The surface that the binder covers on this target, an Hpt domain-containing protein from Candidatus Kryptonium thompsoni, is mostly helical and mixes hydrophobic side chains with polar and charged ones. The binder is a nanobody, numbered sequentially along its chain rather than by an antibody scheme. All structures and changes in binding described here are predictions, not measurements.

Target sequence: MGDIPADEWKKLIKFFIDTAEEKVNQMKKALETKDLKVIQLYAHQLKGSGEAFGFQEITEISELIEQKCILDSCSDDELCKMIQKLSDTIEKFKSRYIN

Starting nanobody: EVQLVESGGGLVQAGDSLRLSCTASGRISSSAYVAWFRQAPGKEREFVSVIEWSGSDTDYADSVRGRFSISADSAKNTVYLQMNSLKPEDTAVYYCAVLSFRGFSGYDYGGVSSHWGQGTQVTVSS

The predicted pose of the binder on its target:
Amino acid sequence: MGDIPADEWKKLIKFFIDTAEEKVNQMKKALETKDLKVIQLYAHQLKGSGEAFGFQEITEISELIEQKCILDSCSDDELCKMIQKLSDTIEKFKSRYIN
Amino acid sequence: EVQLVESGGGLVQAGDSLRLSCTASGRISSSAYVAWFRQAPGKEREFVSVIEWSGSDTDYADSVRGRFSISADSAKNTVYLQMNSLKPEDTAVYYCAVLSFRGFSGYDYGGVSSHWGQGTQVTVSS
Repeated sequence: MGDIPADEWKKLIKFFIDTAEEKVNQMKKALETKDLKVIQLYAHQLKGSGEAFGFQEITEISELIEQKCILDSCSDDELCKMIQKLSDTIEKFKSRYIN
Repeated sequence: EVQLVESGGGLVQAGDSLRLSCTASGRISSSAYVAWFRQAPGKEREFVSVIEWSGSDTDYADSVRGRFSISADSAKNTVYLQMNSLKPEDTAVYYCAVLSFRGFSGYDYGGVSSHWGQGTQVTVSS
């Protein structure tokens, strides 16, 4: 089978990680003004990206953030903690796959 | 099940341009990534470029950065690869794929779908 070598996959994973870090940074900025629509947008995208790359933990946290934004059902402190957990999870994958 | 069909390849001279198309037969998830790969004879398939379907984020292999440009037209279910300043080393069969890692552990390297199409041949003569 013409599968892709591991070094080539690292390039794609790096692309995912880099874009995920930027989206989390934008979510943190949006929280400062409680712009739930921006947070919801990026959480939705990360949920899908996590599914696409098989990073289940990112998908689960992102889905929770998205749901909380849709329902406007948690405090800024709760949302901050979830966004930080998402950030930490992305860093874990970066260490695992990128070095 | 999404089927992707590559087209637009051909025989060109060094310095020429080509635009490849990758058209999907079904709905591509808004969260999907679509990528171009290429394989020269006797070599492993290598990454060329990627685009996030619902966003505008893109990336490129170093060997093509600045010469190739990836874009998407969601209305036509199509991803394009504009290839400028072509070199003989760009000669390869070019493939597109929707990236999916379903069934993978989140900590393991994964593969692209095993449903590679026939691709489209690009031949660059010096």

At the outset, the binder's Tyr33, Val50, Asp57 and Asp59 surround target Phe15, its framework covers target Ile4 and Leu12, and its CDR3 reaches target Trp9, Phe53 and Tyr97. Each step alters the running best, initially this design, and is judged against it.

What happens with serine in place of Gly106 and glycine in place of Tyr107, both in the binder's CDR3? Predicted binding stays about the same. Gly106 had a backbone hydrogen bond to target Tyr97, and Tyr107 lay against target Arg96. Neither replacement keeps a steady contact, which suggests that these interactions contribute little here. The starting design remains the running best.

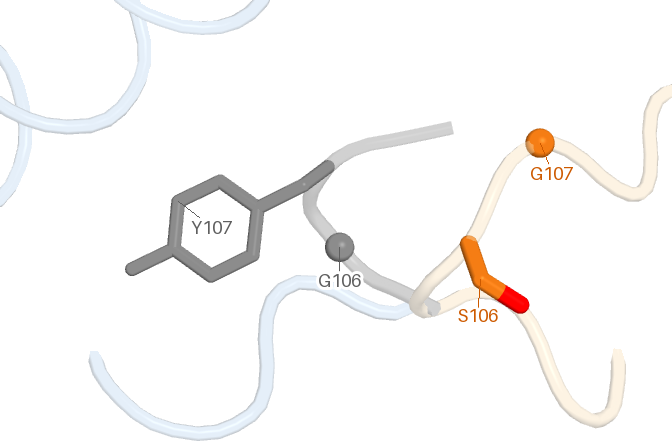
Serine in place of Gly106 and glycine in place of Tyr107, with the old binder laid onto the new pose; close-ups show old side chains in gray, new ones in orange and target residues in blue, though none is near enough to draw here. Here and below, any dashes link polar atoms that lie close in one sampled model; the discussion ignores those that don't recur across predictions.

How does the binder fare with phenylalanine in place of Glu52 in CDR2 and glutamine in place of Val112 in CDR3? The pair is expected to enhance affinity. Glu52's salt bridge to target Lys23 gives way to a ring that only grazes target Gln45 and Ser49, while position 112 leaves target Trp9. Binder Tyr33 and Phe101 newly touch target Ala52 and Gly54, respectively, though Gly106 loses its bond to target Tyr97. Closer packing nearby may explain the gain, but neither substitution can be credited alone. Both are carried forward.

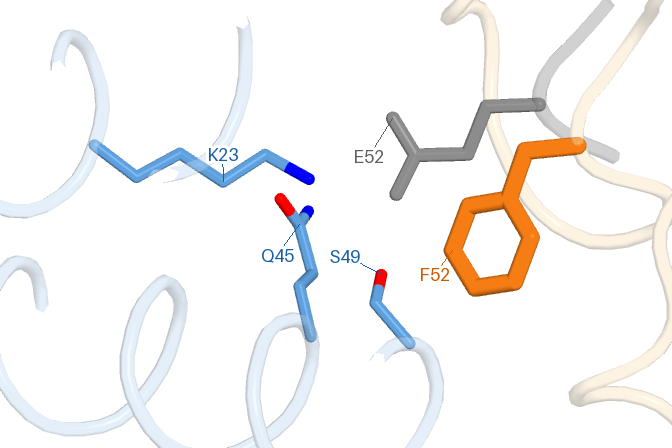
Phenylalanine in place of Glu52, with target Lys23, Gln45 and Ser49.

Does asparagine in place of the binder's Ser31, in CDR1, make a difference? No appreciable change in affinity is predicted. Both small polar side chains rest against target Gly48, so the amide seems to add nothing, and binder Phe101 slips off target Gly54. Serine stays.

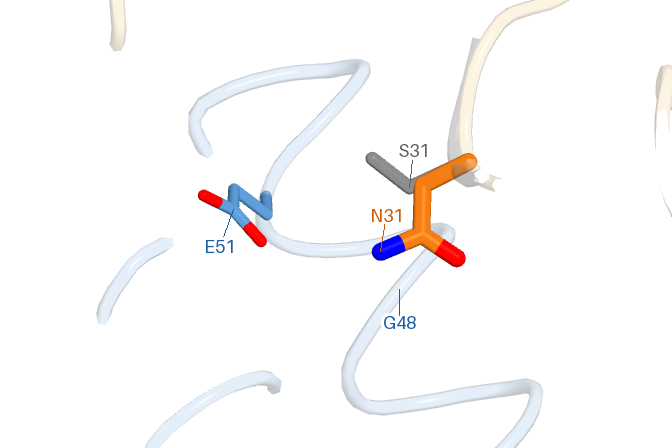
Asparagine in place of Ser31, with target Gly48 and Glu51.

What follows from lysine in place of Leu99 and methionine in place of Tyr109 in the binder's CDR3? The result is a predicted loss. Leu99 sat against target Leu12, whereas lysine lies along target Trp9 and hydrogen-bonds to the backbone of target Ala52. Methionine gives up tyrosine's slight touch on Trp9. Binder Phe101 also loses its backbone bond with Ala52 and its contact with target Phe53. A charge in this hydrophobic patch may be the trouble, although the two effects are not separated. Neither substitution is kept.

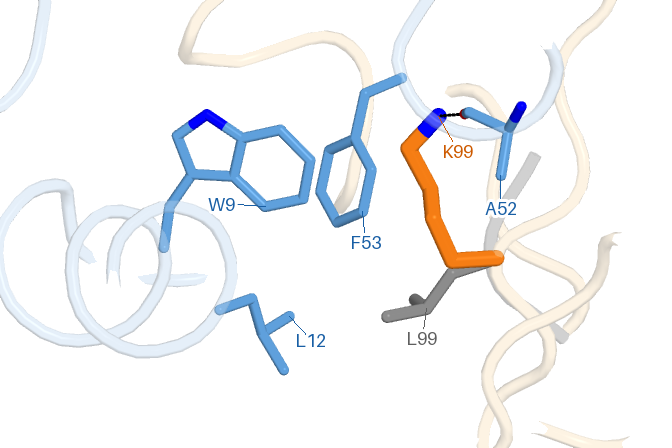
Lysine in place of Leu99, with target Trp9, Leu12, Ala52 and Phe53.

What about aspartate in place of the binder's Ser105, also in CDR3? This step is predicted to strengthen binding. Neither residue makes a steady contact with the target, and binder Phe101 loses its touch on target Gly54, so the contacts do not explain the gain. Asp105 joins the running best.

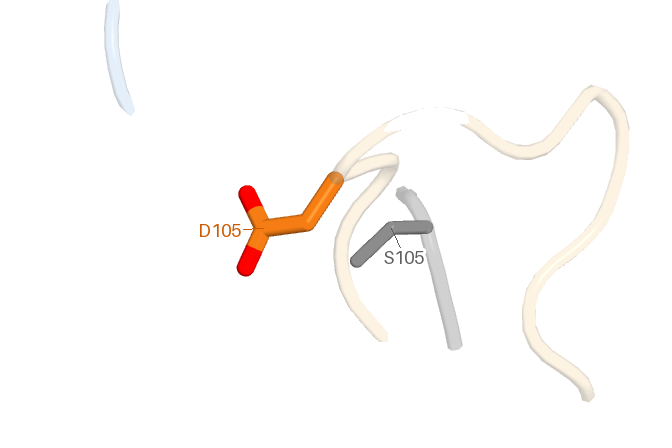
Aspartate in place of Ser105, with no target residue near enough to draw.

How does the binder's CDR3 respond to alanine in place of Tyr109? Expected affinity is essentially unchanged. The tyrosine ring leaned on target Trp9 and alanine has no lasting contact, so that ring appears dispensable in this design. With no gain, tyrosine is retained.

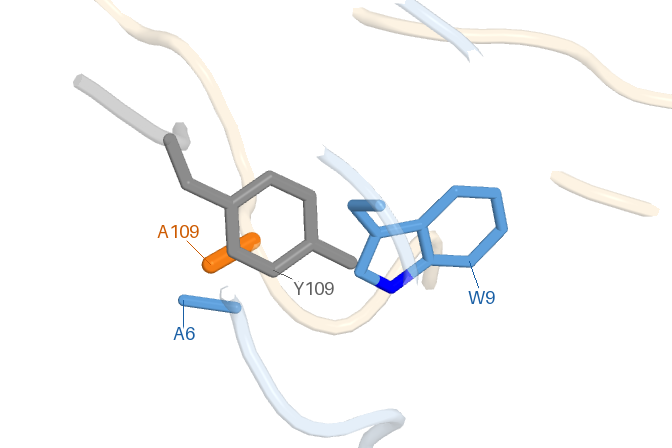
Alanine in place of Tyr109, with the old binder laid onto the new pose and target Ala6 and Trp9 drawn.

What does methionine in place of Phe104 do in the same loop? It brings a predicted gain. Phenylalanine only brushed target Gly54 and Tyr97. Methionine settles among target Trp9, Ile13, Gly54, Phe55 and Tyr97, and its backbone hydrogen-bonds to Gly54 and Tyr97. Binder Phe101 gains a backbone bond with Gly54 too, while Asp105 now meets target Phe55 and bonds to the backbone of target Gln56. A flexible hydrophobic chain probably fits where a rigid ring cannot, letting the loop draw closer. Met104 is carried forward.

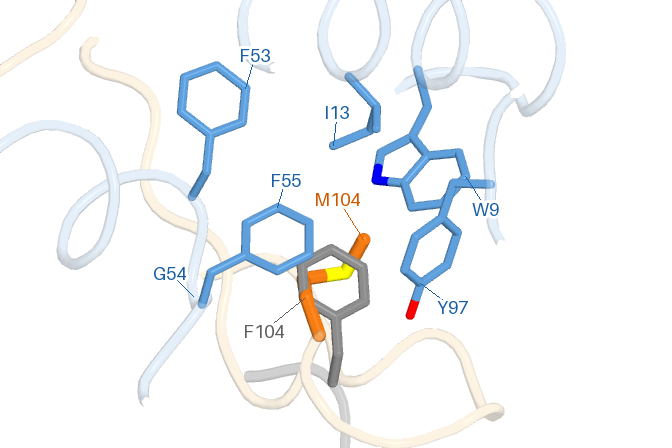
Methionine in place of Phe104, with target Trp9, Ile13, Phe53, Gly54, Phe55 and Tyr97.

Does serine in place of Thr58, in the binder's CDR2, matter? It is expected to reduce affinity. Both residues make only glancing contact with target Phe15, leaving the loss unexplained by the interface. Threonine's branched side chain might help hold the local backbone in shape, and it stays.

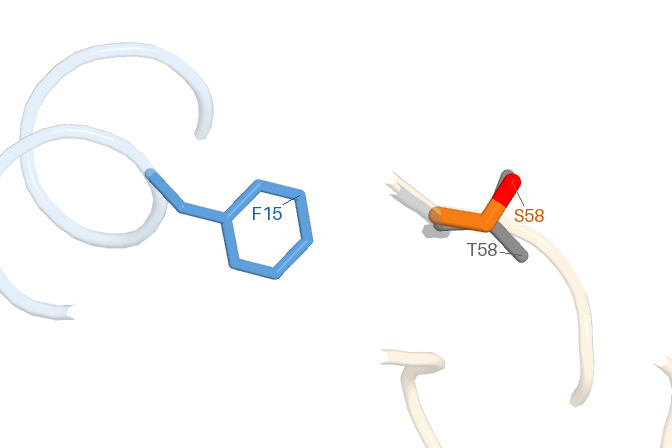
Serine in place of Thr58, with target Phe15.

What comes of glycine in place of Tyr107 with aspartate in place of Ser113, both in CDR3? Binding is predicted to hold about level. Glycine merely skims target Arg96 and Tyr97, where tyrosine rested on Arg96, and position 113 has no steady contact either way. Other contacts are traded: binder Asp108 gains a backbone bond to Tyr97 as Gly106 loses one to Arg96. The Tyr107 ring again seems optional, but the running best is unchanged.

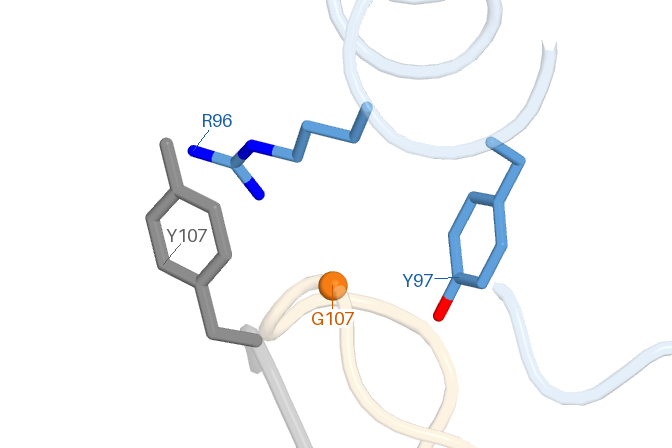
Glycine in place of Tyr107, with target Arg96 and Tyr97.

What is the effect of asparagine in place of the binder's Asp57, in CDR2? The substitution is predicted to weaken binding. In the running best, Asp57 lies against target Phe15 and Thr19 and forms a salt bridge with target Lys23. Asparagine keeps the packing and hydrogen-bonds to target Glu22, but has no charge for the bridge. Since the two side chains are so alike in shape, charge is the likely difference. Aspartate is retained.

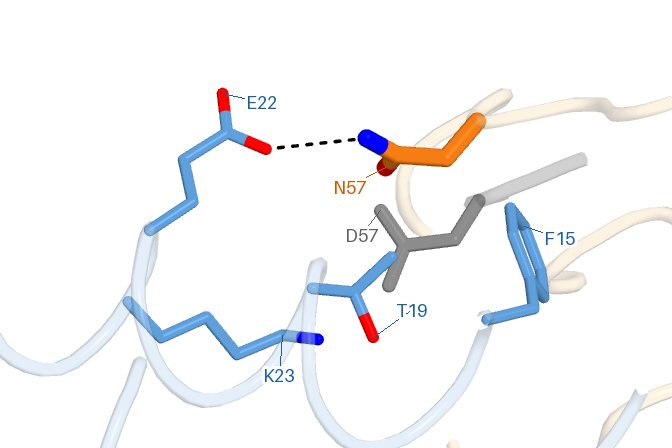
Asparagine in place of Asp57, with target Phe15, Thr19, Glu22 and Lys23.

How does arginine in place of the binder's Gly103, in CDR3, turn out? A loss of affinity is predicted. Glycine was in light contact with target Gly54, and arginine adds only a faint touch on target Gln56. Binder Phe101 loses its backbone bond with Gly54, and Gln112 its bond to the backbone of target Ile4. The loop may need glycine's small size or backbone freedom, so arginine is dropped.

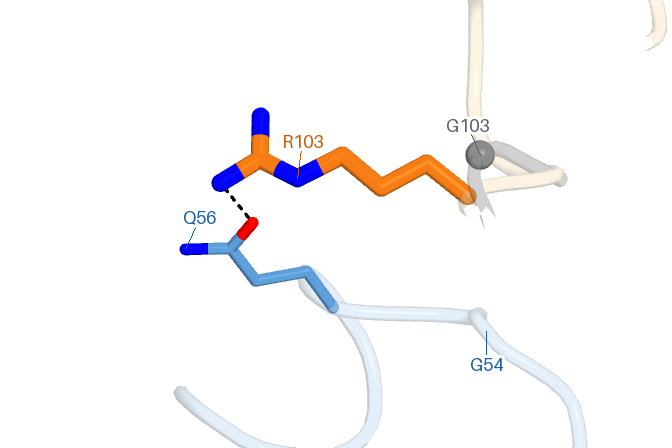
Arginine in place of Gly103, with target Gly54 and Gln56.

And proline in place of Gly103? Here the predicted loss is large. Proline also just grazes target Gly54, but binder Phe101 again loses its bond to that residue, and Met104 comes away from target Trp9 and Ile13. Proline restricts the backbone more than arginine does, which fits the idea that flexibility here helps seat the neighboring residues. Glycine stays.

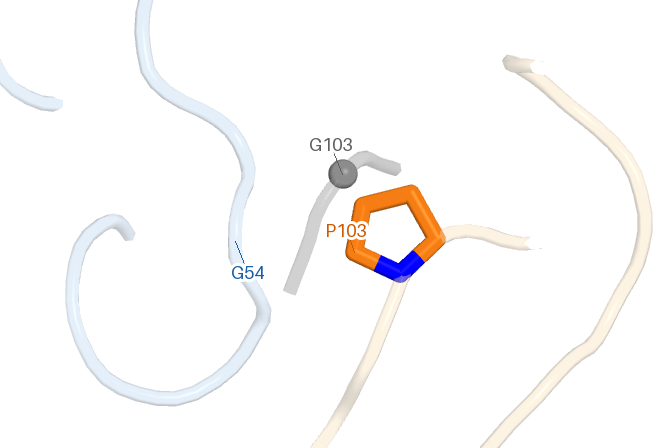
Proline in place of Gly103, with target Gly54.

What happens when the binder has both asparagine in place of Ser31 and asparagine in place of Asp57? Together they are expected to reduce affinity sharply. Position 31 still touches target Gly48, and position 57 still meets target Phe15 and Thr19, but the bridge to target Lys23 is gone and no bond to target Glu22 appears. The missing bridge probably contributes, though it does not explain the size of the drop. The pair is discarded.

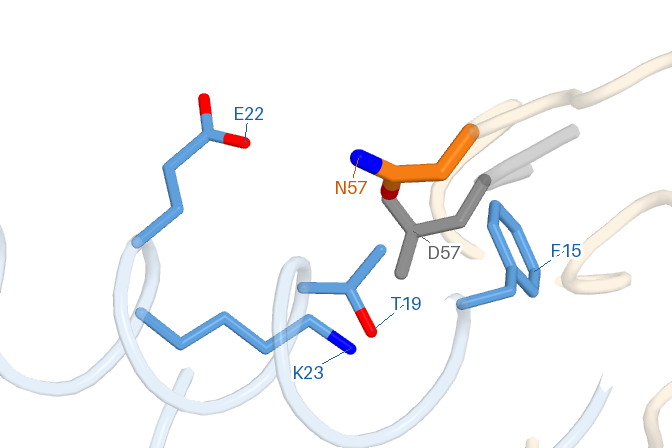
Asparagine in place of Asp57, with target Phe15, Thr19, Glu22 and Lys23.

How about serine in place of Gly55 alongside asparagine in place of Asp57, both in the binder's CDR2? Weaker binding is predicted. Like glycine, serine brushes target Gln45, and it adds a slight touch on target Lys23. Asn57 keeps its packing but lacks the salt bridge, for which a neutral hydroxyl nearby apparently cannot compensate. Neither is adopted.

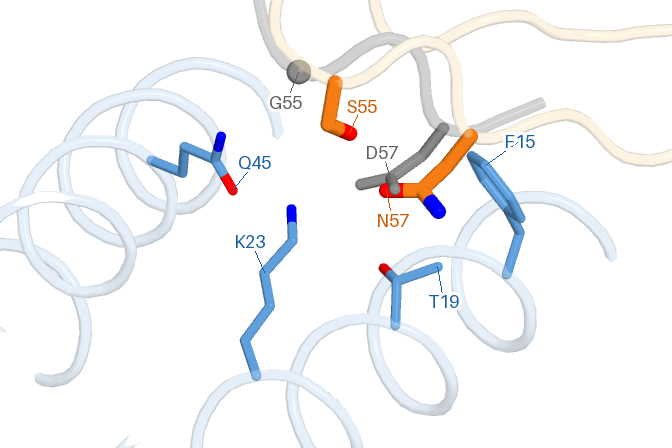
Serine in place of Gly55 and asparagine in place of Asp57, with target Phe15, Thr19, Lys23 and Gln45.

What results from proline in place of Ser31 in CDR1 and histidine in place of Phe101 in CDR3? This step is predicted to weaken binding greatly. Proline extends the contact at target Gly48 to target Glu51 and Ala52. Histidine stays against target Phe53 and bonds to the backbone of Glu51, but loses phenylalanine's contact with target Ile4 and its backbone bonds with target Ala52 and Gly54. Binder Met104 also leaves target Trp9. A more polar ring may suit this hydrophobic site poorly, though proline could share the blame. Both are set aside.

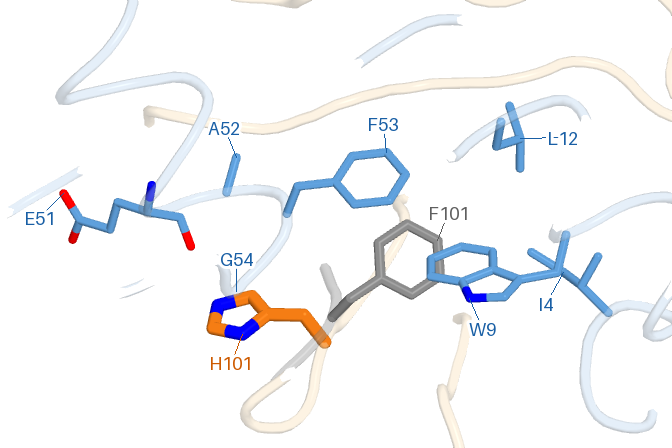
Histidine in place of Phe101, with target Ile4, Trp9, Leu12, Glu51, Ala52, Phe53 and Gly54.

What does glutamine in place of the binder's Asp57 do? It gives a large predicted loss. Glutamine still touches target Thr19, but neither bridges to target Lys23 nor rests on target Phe15. Being longer as well as neutral, it seems to forfeit the fit that asparagine preserved. Asp57 remains.

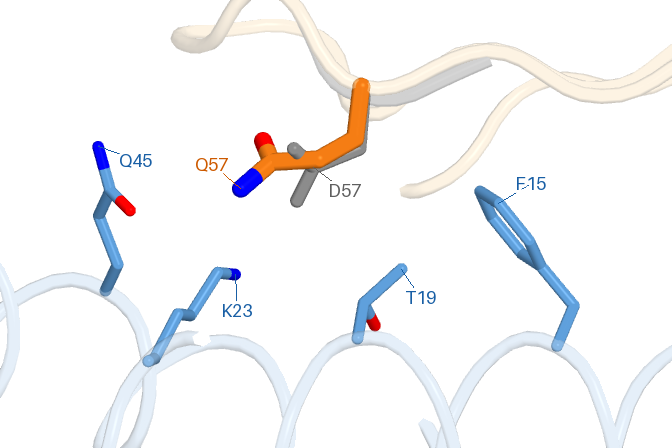
Glutamine in place of Asp57, with target Phe15, Thr19, Lys23 and Gln45.

What if the binder carries tyrosine in place of Phe52 and tyrosine in place of Phe101? Affinity is expected to fall steeply. Position 52 keeps its contact with target Gln45. Tyr101 stays on target Phe53 but trades target Ile4 for Trp9 and loses the backbone bond with target Gly54. Binder Met104 loses its own bond with Gly54 and its hold on target Trp9 and Ile13. The hydroxyl at 101 may crowd out methionine, although neither tyrosine is tested alone. Both phenylalanines stay.

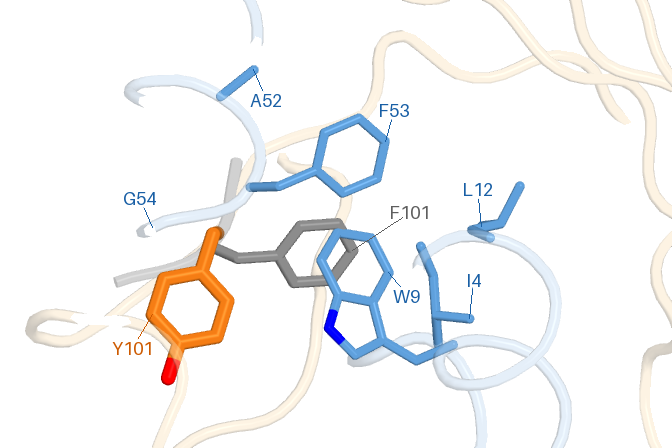
Tyrosine in place of Phe101, with target Ile4, Trp9, Leu12, Ala52, Phe53 and Gly54.

How does phenylalanine in place of Tyr33, in CDR1, combine with asparagine in place of Asp57? The two are predicted to weaken binding markedly. Tyr33 touched target Phe15, Ser49, Ala52 and Phe53, whereas phenylalanine keeps only Phe53 and shifts toward target Leu12. Asn57 again lacks the bridge to target Lys23. The loss exceeds that of Asn57 alone, suggesting that the hydroxyl helps position the ring. Neither substitution is kept.

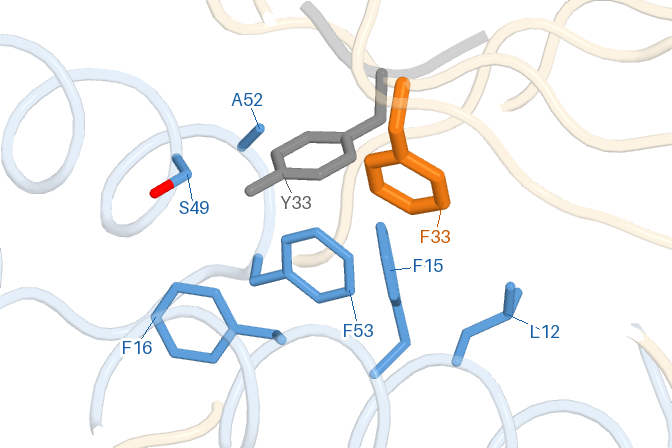
Phenylalanine in place of Tyr33, with target Leu12, Phe15, Phe16, Ser49, Ala52 and Phe53.

What is the outcome of leucine in place of the binder's Phe52 with glycine in place of its Asp105? A large loss is predicted. Leucine preserves the contact with target Gln45. Asp105, despite the like charge of target Glu57 nearby, lay against target Phe55, Gln56 and Phe93, bonded to the backbones of Gln56 and Glu57, and reached target Arg96 through its own backbone. Glycine keeps none of this, and binder Phe101 loses its bond with target Gly54. Losing that network is a plausible cause, though leucine's share is unknown. The running best stands.

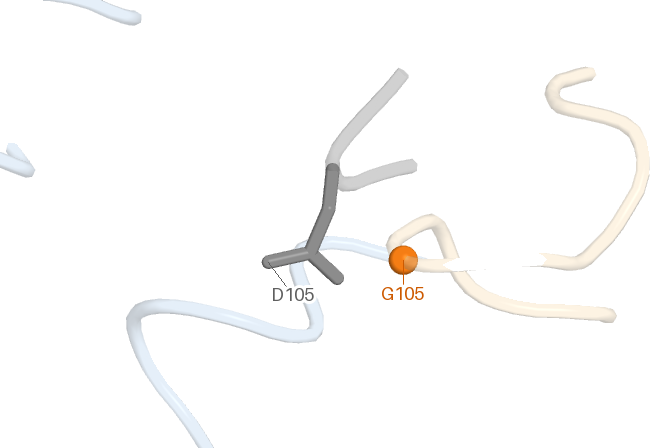
Glycine in place of Asp105, with the old binder laid onto the new pose and no target residue near enough to draw.

The best design overall has phenylalanine in place of Glu52, methionine in place of Phe104, aspartate in place of Ser105 and glutamine in place of Val112. Its modelled interface is confident, and it is predicted to bind far more strongly than the starting nanobody.

Final nanobody: EVQLVESGGGLVQAGDSLRLSCTASGRISSSAYVAWFRQAPGKEREFVSVIFWSGSDTDYADSVRGRFSISADSAKNTVYLQMNSLKPEDTAVYYCAVLSFRGMDGYDYGGQSSHWGQGTQVTVSS

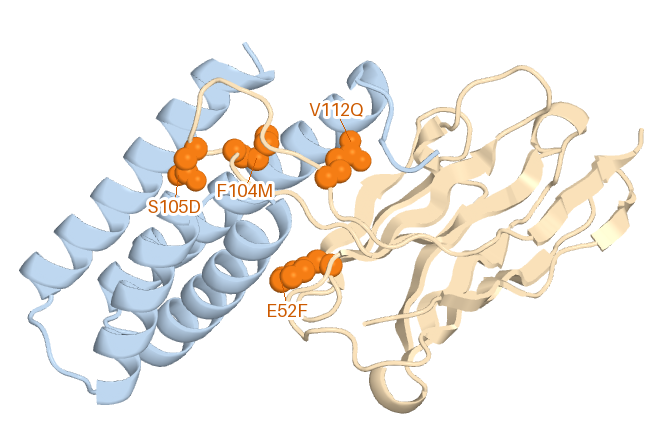
The whole final complex, with the target in pale blue, the binder in pale orange and side chains that differ from the start as orange spheres.

For this target, the predictions favor a CDR3 that combines hydrophobic packing with backbone hydrogen bonds around target Gly54. That means flexible methionine at binder position 104, reaching target Trp9, Ile13, Phe55 and Tyr97, with glycine at 103 and aspartate at 105. In CDR2 they favor a short acidic side chain at 57, facing target Lys23, and threonine at 58. Evidence from paired substitutions also supports the binder's Tyr33 and Phe101 against target Phe53, Leu99 against target Leu12, and Phe52 together with Gln112. The binder's rings at 107 and 109 appear less important.

The predictions argue against neutral amides at binder position 57 and arginine or proline at 103, and, less directly, against a charge at 99, a more polar ring at 101 or glycine at 105. A new hydrogen bond is not expected to help much if it comes at the cost of the salt bridge or the close fit of CDR3.